# A nanobody against an Ltp-like helix-turn-helix domain

The surface covered by this nanobody was a patchwork of helices and loops, bearing exposed methionines and tyrosines among polar and acidic side chains. It belonged to a putative host cell surface-exposed lipoprotein with an Ltp-like helix-turn-helix domain, from Microlunatus sp. Gsoil 973. All structures and binding effects described here came from a prediction model, with none measured in a laboratory.

Target sequence: MGGMSKKGLIDQLSSPYGEGFDRADAKFAVNHITVNWNHQAALSAESYLEMGGMSESALIDQLHSPYGEQFTLKQARYGAHYAYTHH

Starting nanobody: QVQLQESGGGLVQAGGSLRLSCAASGSTSGIRSVTWYRQAPGKQREWVATMYGDGSTNYASSVEGRFTLSRDNAKNTVYLQMNSLKPEDTAVYYCNLKKFAEHYWGQGTQVTVSS

A model of the two together, with the target as the first chain:
Amino acid sequence: MGGMSKKGLIDQLSSPYGEGFDRADAKFAVNHITVNWNHQAALSAESYLEMGGMSESALIDQLHSPYGEQFTLKQARYGAHYAYTHH
Amino acid sequence: QVQLQESGGGLVQAGGSLRLSCAASGSTSGIRSVTWYRQAPGKQREWVATMYGDGSTNYASSVEGRFTLSRDNAKNTVYLQMNSLKPEDTAVYYCNLKKFAEHYWGQGTQVTVSS
């Protein structure tokens, strides 16, 4: 089980294939919880490394991509580096 | 909710080619990316290549220039064209599909490259 980015959580909550909440309500809810998004990125990176070994640069790409995990680039770099050095 | 079937594996001589398929069925809307992994006997599973929803691709350095991803959206299928195969490419190849936060796995297809 990996972490989830802010955008990923909003998408999951507001998707008709997810929870189906109105997008404005999903944004409101997610913006009013306290979350360490760097820690979420690290959890997500660790989950990918459990799926299979991959380069740190490929891991950053997977975490950052709008079609991957949708972390900010700063969060993706943090999470990938953490997972790669603490595996 | 989503089922994946890999196919196209087999036995091939070094220097040869194979084309793997990863066909998705079920609830296939919202697919974010499709990834190939491989696992050789006695080794950890390793990432091979990813195709993202916008069609962009990323490859492991060990296969870049030899392997090419493509897709047929009408068939919900991603292909891995493997050229210039080497004995070290011998492995079970697994397809992984990301739909939102969820990952779905196929059962794998064996690729064996003889010298």

Residues are numbered sequentially along each chain, without an antibody numbering scheme. Every edit was made in the binder, and each candidate was compared with the parent sequence, the best design up to that point.

## The loops facing target Tyr67 and Tyr17

The first candidate combined Arg32 to Ser, Thr50 to Ser and Lys98 to Gly. Arg32 had formed a salt bridge with target Asp11, hydrogen-bonded to the Pro66 backbone and rested on Tyr67. Thr50 had grazed target Gln62, while Lys98 had lain against target Gly68 and paired with Glu69.

For this variant, the predicted strength of binding shrank sharply, and the model could not place it reliably. Removing two long cationic side chains beside acidic partners was a plausible cause, though no edit was isolated.

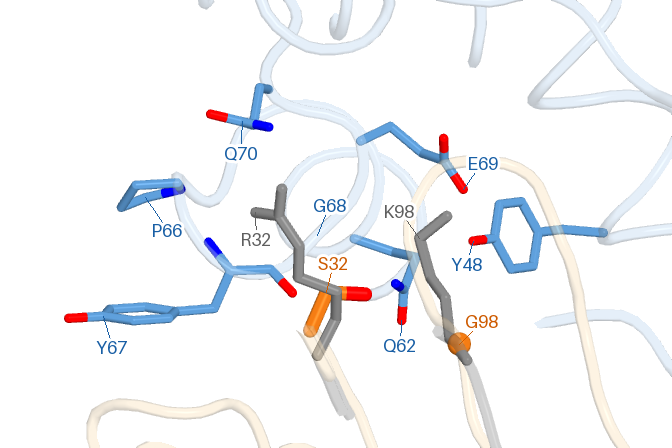
Arg32 to Ser and Lys98 to Gly near target Pro66, Tyr67 and Glu69, with old side chains gray, new ones orange and target residues blue. Throughout, dashed lines are the polar contacts of just the one model drawn; the text goes by what most predictions agree on, which may be fewer bonds.

Next came Ser29 to Glu in CDR1, with Tyr52 to Glu and Gly53 to Ser in CDR2. Ser29 and Gly53 had only brushed target Tyr17 and Tyr67, respectively. Tyr52 had hydrogen-bonded to target Gln62 and leaned on it, Ser65 and Tyr67.

Predicted affinity went steeply down, leaving no trustworthy complex. Exchanging an aromatic ring for a carboxylate near target Asp61 may have contributed.

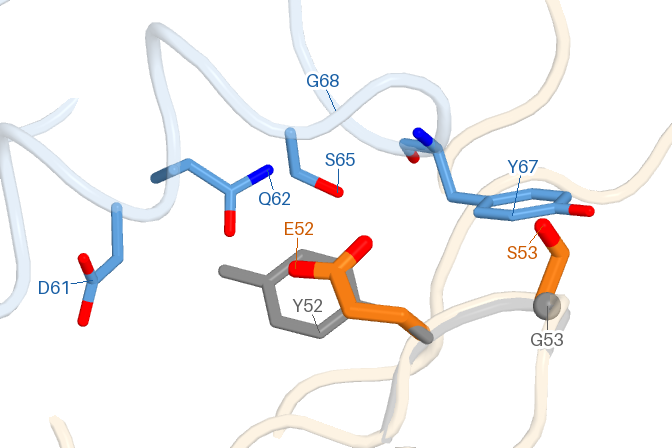
Tyr52 to Glu and Gly53 to Ser, overlaid on the parent's pose near target Gln62 and Tyr67.

Another candidate joined Ser29 to Arg, Arg32 to Thr and, in CDR3, Ala101 to Leu. Ser29 had skimmed target Tyr17, Arg32 had engaged target Asp11, Pro66 and Tyr67, and Ala101 had sat at the edge of target Met4 and Gln12.

In silico, affinity declined far below the parent's, and the binding position became uncertain. Shortening Arg32 was again a suspect, but so was crowding by either larger residue.

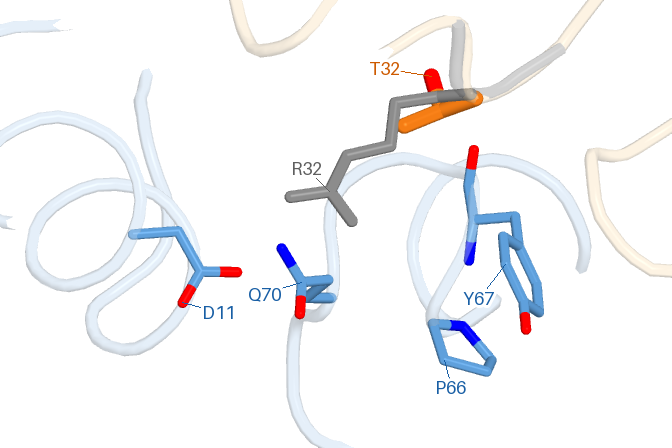
Arg32 to Thr, overlaid on the parent's pose near target Asp11, Pro66 and Tyr67.

Phe100 to Leu changed a CDR3 residue whose ring had lain against target Ser15 and Tyr17.

This edit seemed to help predicted binding, and the candidate became the parent sequence. Leucine kept those partners and added target Gln12, while binder Lys99 settled against target Tyr17. A smaller, branched hydrophobe probably fitted this spot more closely than a flat ring.

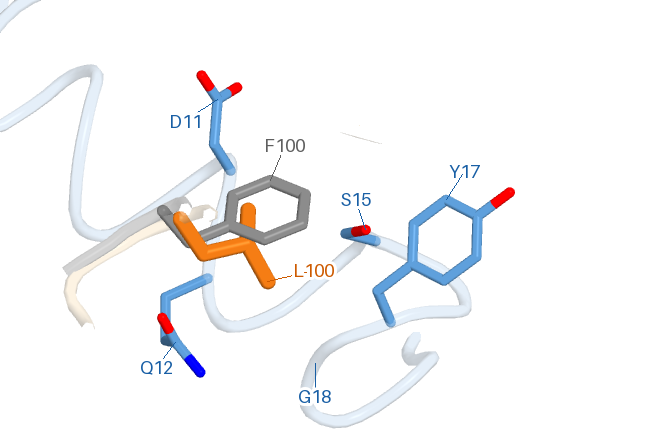
Phe100 to Leu beside target Gln12, Ser15 and Tyr17.

## The stretch from target Ala58 to Glu69

Tyr52 to Arg replaced the binder ring that had contacted target Gln62, Ser65 and Tyr67.

The predicted strength of binding persisted, so the parent stayed. Arginine retained the Gln62 hydrogen bond and the Tyr67 contact, suggesting that its long, flat-tipped side chain could stand in for tyrosine. Binder Ser29 and Ser33 gained hydrogen bonds to target Tyr17 and Gln62, respectively. In the framework, Arg45 and Trp47 lost their backbone bonds to target Gly53, and Trp47 bonded to target Gly52 instead.

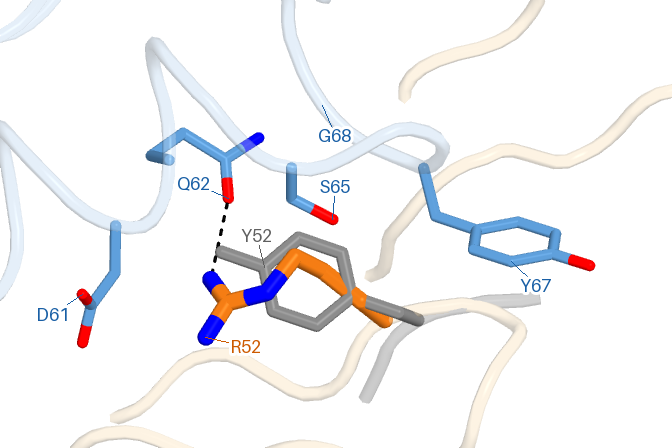
Tyr52 to Arg near target Gln62, Ser65 and Tyr67.

Thr50 to Ser, Tyr52 to Gln and Lys98 to Leu were then tried together. The old residues had, in turn, grazed target Gln62, spanned target Gln62, Ser65 and Tyr67, and met target Gly68 and Glu69.

The affinity prediction fell a long way. Gln52 still bonded to target Gln62 and touched Ser65, but no longer covered Tyr67. Leu98 kept target Gly68 without the salt bridge, and Ser50 skimmed target Met54. The framework bonds shifted as before, and Lys99 left target Tyr17. A hydrogen bond from position 52 was apparently not enough to offset these combined losses.

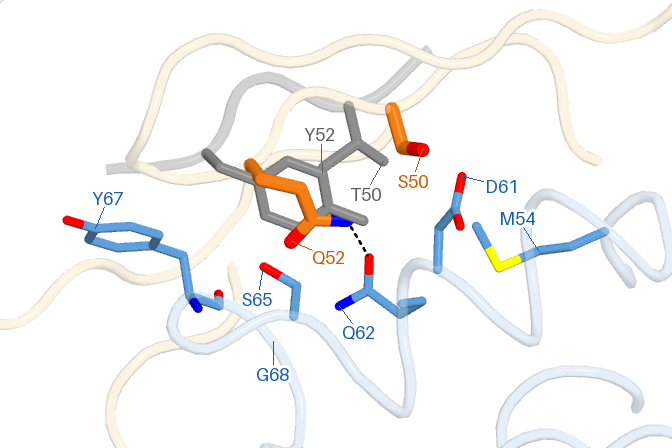
Tyr52 to Gln and Thr50 to Ser near target Met54, Gln62 and Tyr67.

Asn58 to Leu altered a CDR2 residue that had hydrogen-bonded to target Asp61.

Computed affinity was on par with the parent's, and the edit was not kept. Leucine nestled against target Ala58 and Asp61, so nonpolar contact may have compensated for the missing bond.

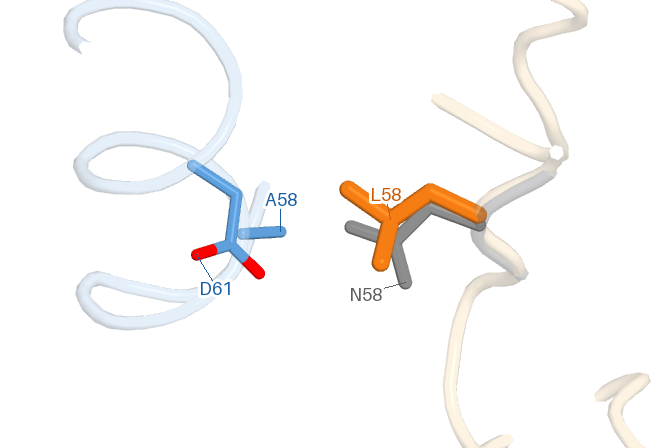
Asn58 to Leu beside target Ala58 and Asp61.

The following candidate carried Ser29 to Asp, Lys98 to Phe and Glu102 to Arg. In this parent, Ser29 had rested on target Tyr17, Lys98 had met target Gly68 and Glu69, and Glu102 had lacked a regular partner.

The set looked neutral for predicted binding and was left behind. Asp29 added a hydrogen bond to target Tyr17, Phe98 lay over target Gly68 and Glu69, and Arg102 stayed unengaged. The framework bonds shifted again, and Lys99 lost target Tyr17. The salt bridge at 98 thus seemed dispensable, at least alongside these other edits.

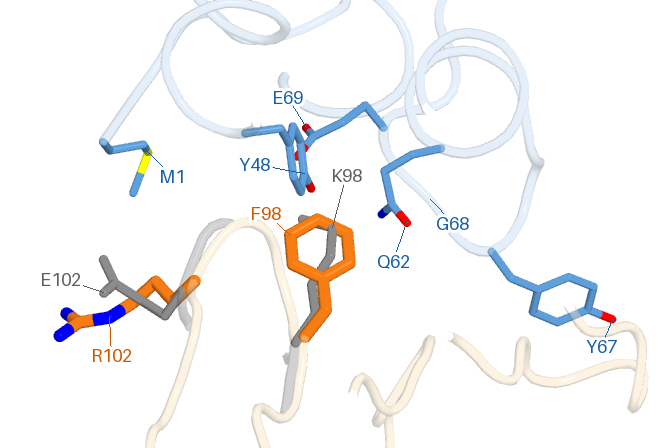
Lys98 to Phe and Glu102 to Arg near target Met1, Gly68 and Glu69.

Lys98 to Arg, on its own, swapped the binder's partner for target Gly68 and Glu69 for another cation.

For this variant, modelled binding strength shrank. Arginine nevertheless kept the salt bridge and hydrogen-bonded to the Gly68 backbone, so the contacts did not explain the decline.

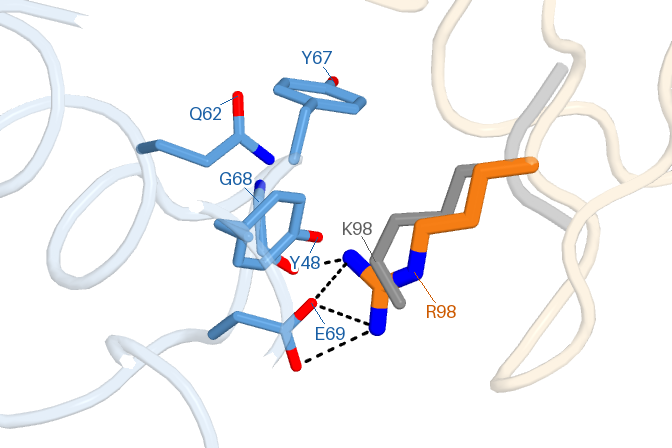
Lys98 to Arg near target Gly68 and Glu69.

## Around target Met51 and Gln62

Asn96 to Gln lengthened by one methylene a CDR3 side chain that had made only glancing contact with target Met51.

Predicted affinity dropped heavily, with no dependable docking position. So faint a contact could hardly account for this; perhaps the longer amide crowded the interface or disturbed the base of CDR3.

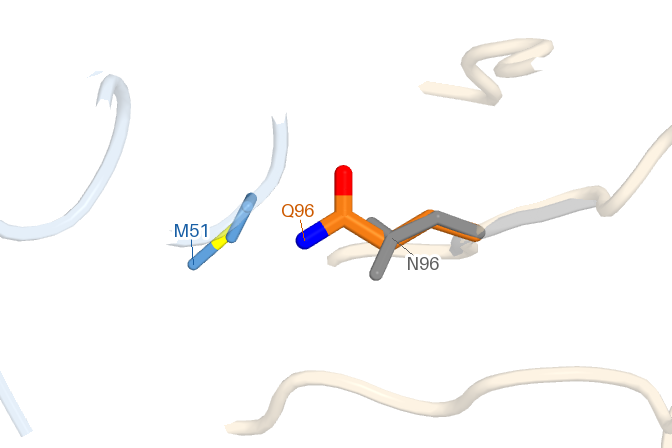
Asn96 to Gln, overlaid on the parent's pose beside target Met51.

Tyr52 to Leu, Gly53 to Ile and Asp54 to Tyr rebuilt the tip of CDR2. All three original residues had touched target Tyr67, Gly53 only faintly, and Tyr52 had also engaged target Gln62 and Ser65.

In silico, affinity declined greatly, and the model settled on no convincing arrangement. Leucine could not supply a side-chain hydrogen bond to target Gln62, although the added bulk next door might also have mattered.

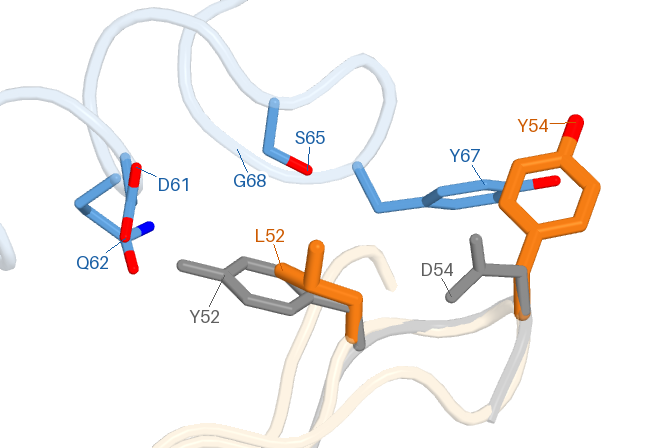
Tyr52 to Leu and Asp54 to Tyr, overlaid on the parent's pose near target Gln62 and Tyr67.

Tyr52 to Ile changed only the residue that had bridged target Gln62, Ser65 and Tyr67.

It seemed to hurt predicted binding badly, and no reliable complex emerged. Here position 52 alone was responsible. Short, branched isoleucine probably lacked the reach and polar tip that tyrosine and arginine shared.

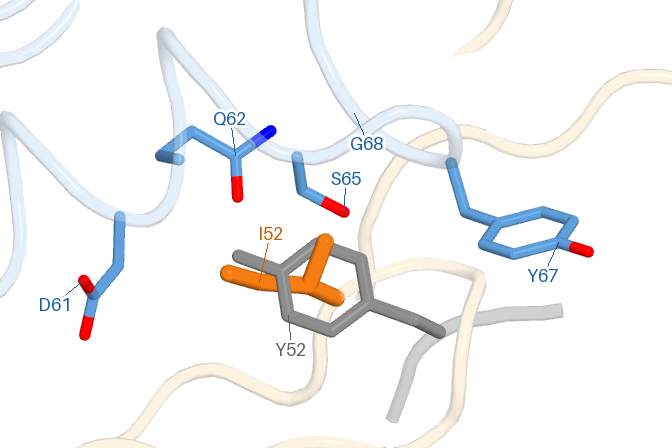
Tyr52 to Ile near target Gln62, Ser65 and Tyr67.

## CDR3 and its neighbouring loops

Leu100 to Asn put a polar side chain of similar size where leucine had touched target Gln12, Ser15 and Tyr17.

The predicted strength of binding shrank. Asparagine held no lasting contact, Lys99 came away from target Tyr17, and Arg32 lost its salt bridge with target Asp11. Together with the phenylalanine result, this suggested that the site favored nonpolar character as well as compact size.

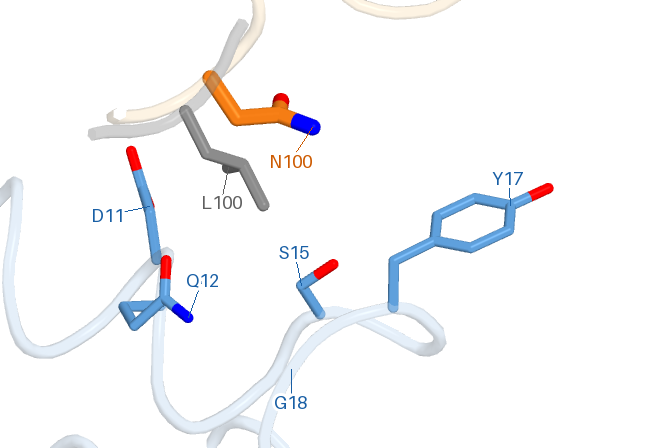
Leu100 to Asn near target Gln12, Ser15 and Tyr17.

His103 to Gln replaced a CDR3 ring that had pressed against target Tyr48 and Met51.

The affinity prediction pointed sharply down, and the binder's placement was no longer credible. A flexible amide probably could not reproduce the ring's fit against these aromatic and sulfur-containing side chains.

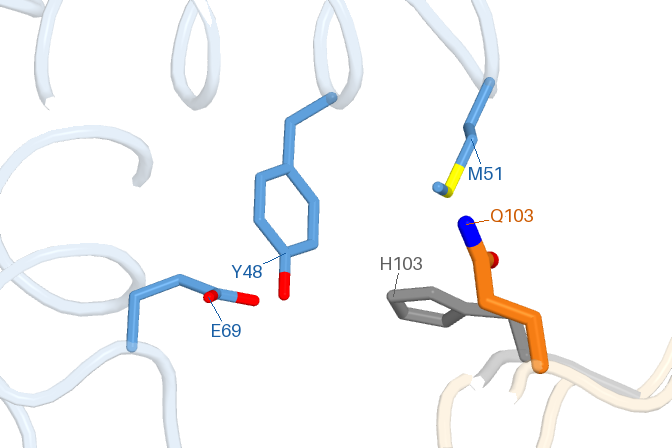
His103 to Gln, overlaid on the parent's pose near target Tyr48 and Met51.

Ser29 to Asp and Glu102 to Arg returned, now with Gly53 to Leu. Ser29 had rested on target Tyr17, Glu102 had held no consistent contact, and binder Gly53 had just brushed target Tyr67.

Computed affinity improved over the parent's, and all three edits were carried forward. Leu53 lay against target Tyr67, Asp29 stayed on target Tyr17, and Arg102 remained free, while Arg32 gave up its salt bridge with target Asp11. Extra nonpolar cover for Tyr67 was a plausible explanation, but the leucine was never tested alone.

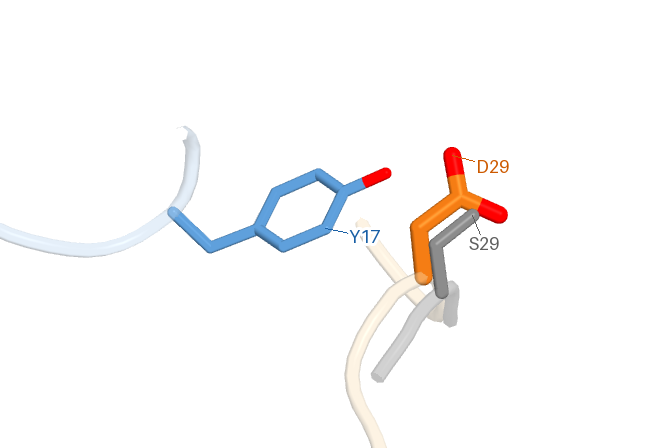
Ser29 to Asp beside target Tyr17.

Tyr52 to Asn, Leu53 to Thr and Lys98 to Arg were applied to this new parent sequence. Tyr52 had engaged target Gln62, Ser65 and Tyr67, Leu53 had covered target Tyr67, and Lys98 had met target Gly68 and Glu69.

These edits seemed to hurt predicted binding severely, leaving the complex unresolved. Smaller CDR2 side chains may have uncovered Tyr67, and Arg98 had already been unfavorable by itself.

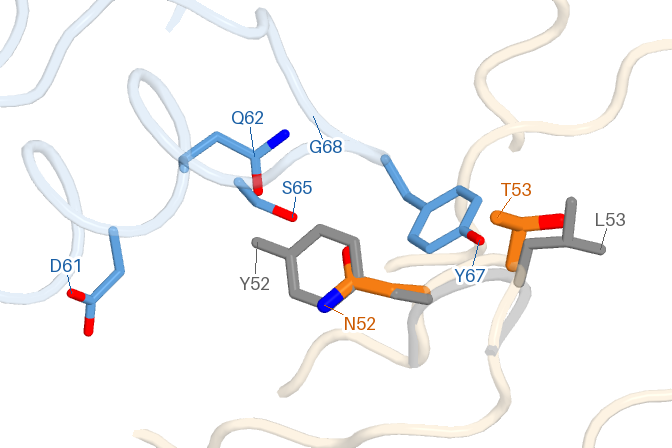
Tyr52 to Asn and Leu53 to Thr, overlaid on the parent's pose near target Gln62 and Tyr67.

## The whole interface

The best design carried Ser29 to Asp, Gly53 to Leu, Phe100 to Leu and Glu102 to Arg. It was predicted to bind far better than the starting nanobody, with a confidently modelled interface.

Final sequence: QVQLQESGGGLVQAGGSLRLSCAASGSTDGIRSVTWYRQAPGKQREWVATMYLDGSTNYASSVEGRFTLSRDNAKNTVYLQMNSLKPEDTAVYYCNLKKLARHYWGQGTQVTVSS

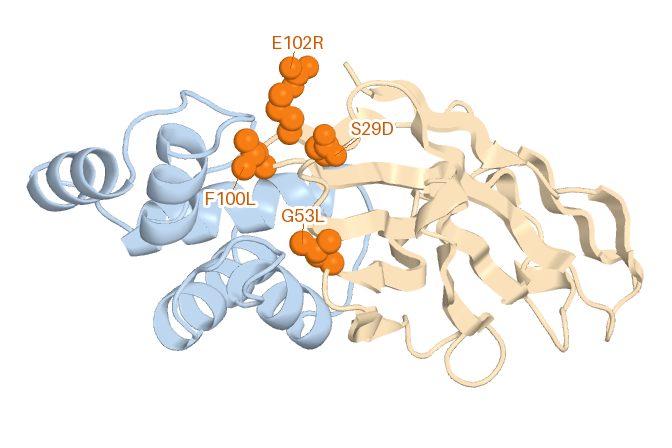
The final complex, with the target pale blue, the binder pale orange and side chains differing from the start as orange spheres.

The predictions favored a binder that surrounded target Tyr67 with Arg32, Tyr52, Leu53 and Asp54. Position 52 did best with a long, polar-tipped side chain, tyrosine or arginine, that reached both target Gln62 and Tyr67. Position 100 preferred a compact hydrophobe against target Gln12, Ser15 and Tyr17, and position 103 preferred histidine to glutamine beside target Tyr48 and Met51. Framework Tyr37, Arg45, Trp47 and Trp105 covered the target's Met51 to Met54 stretch, though they were never edited. Position 58 accepted asparagine or leucine, and lysine remained a sound choice at 98.

The predictions argued against isoleucine at 52, glutamine at 96 or 103, arginine at 98 and asparagine at 100. Shortening Arg32 also looked risky, although it was tested only alongside other edits and its salt bridge was absent from the best design.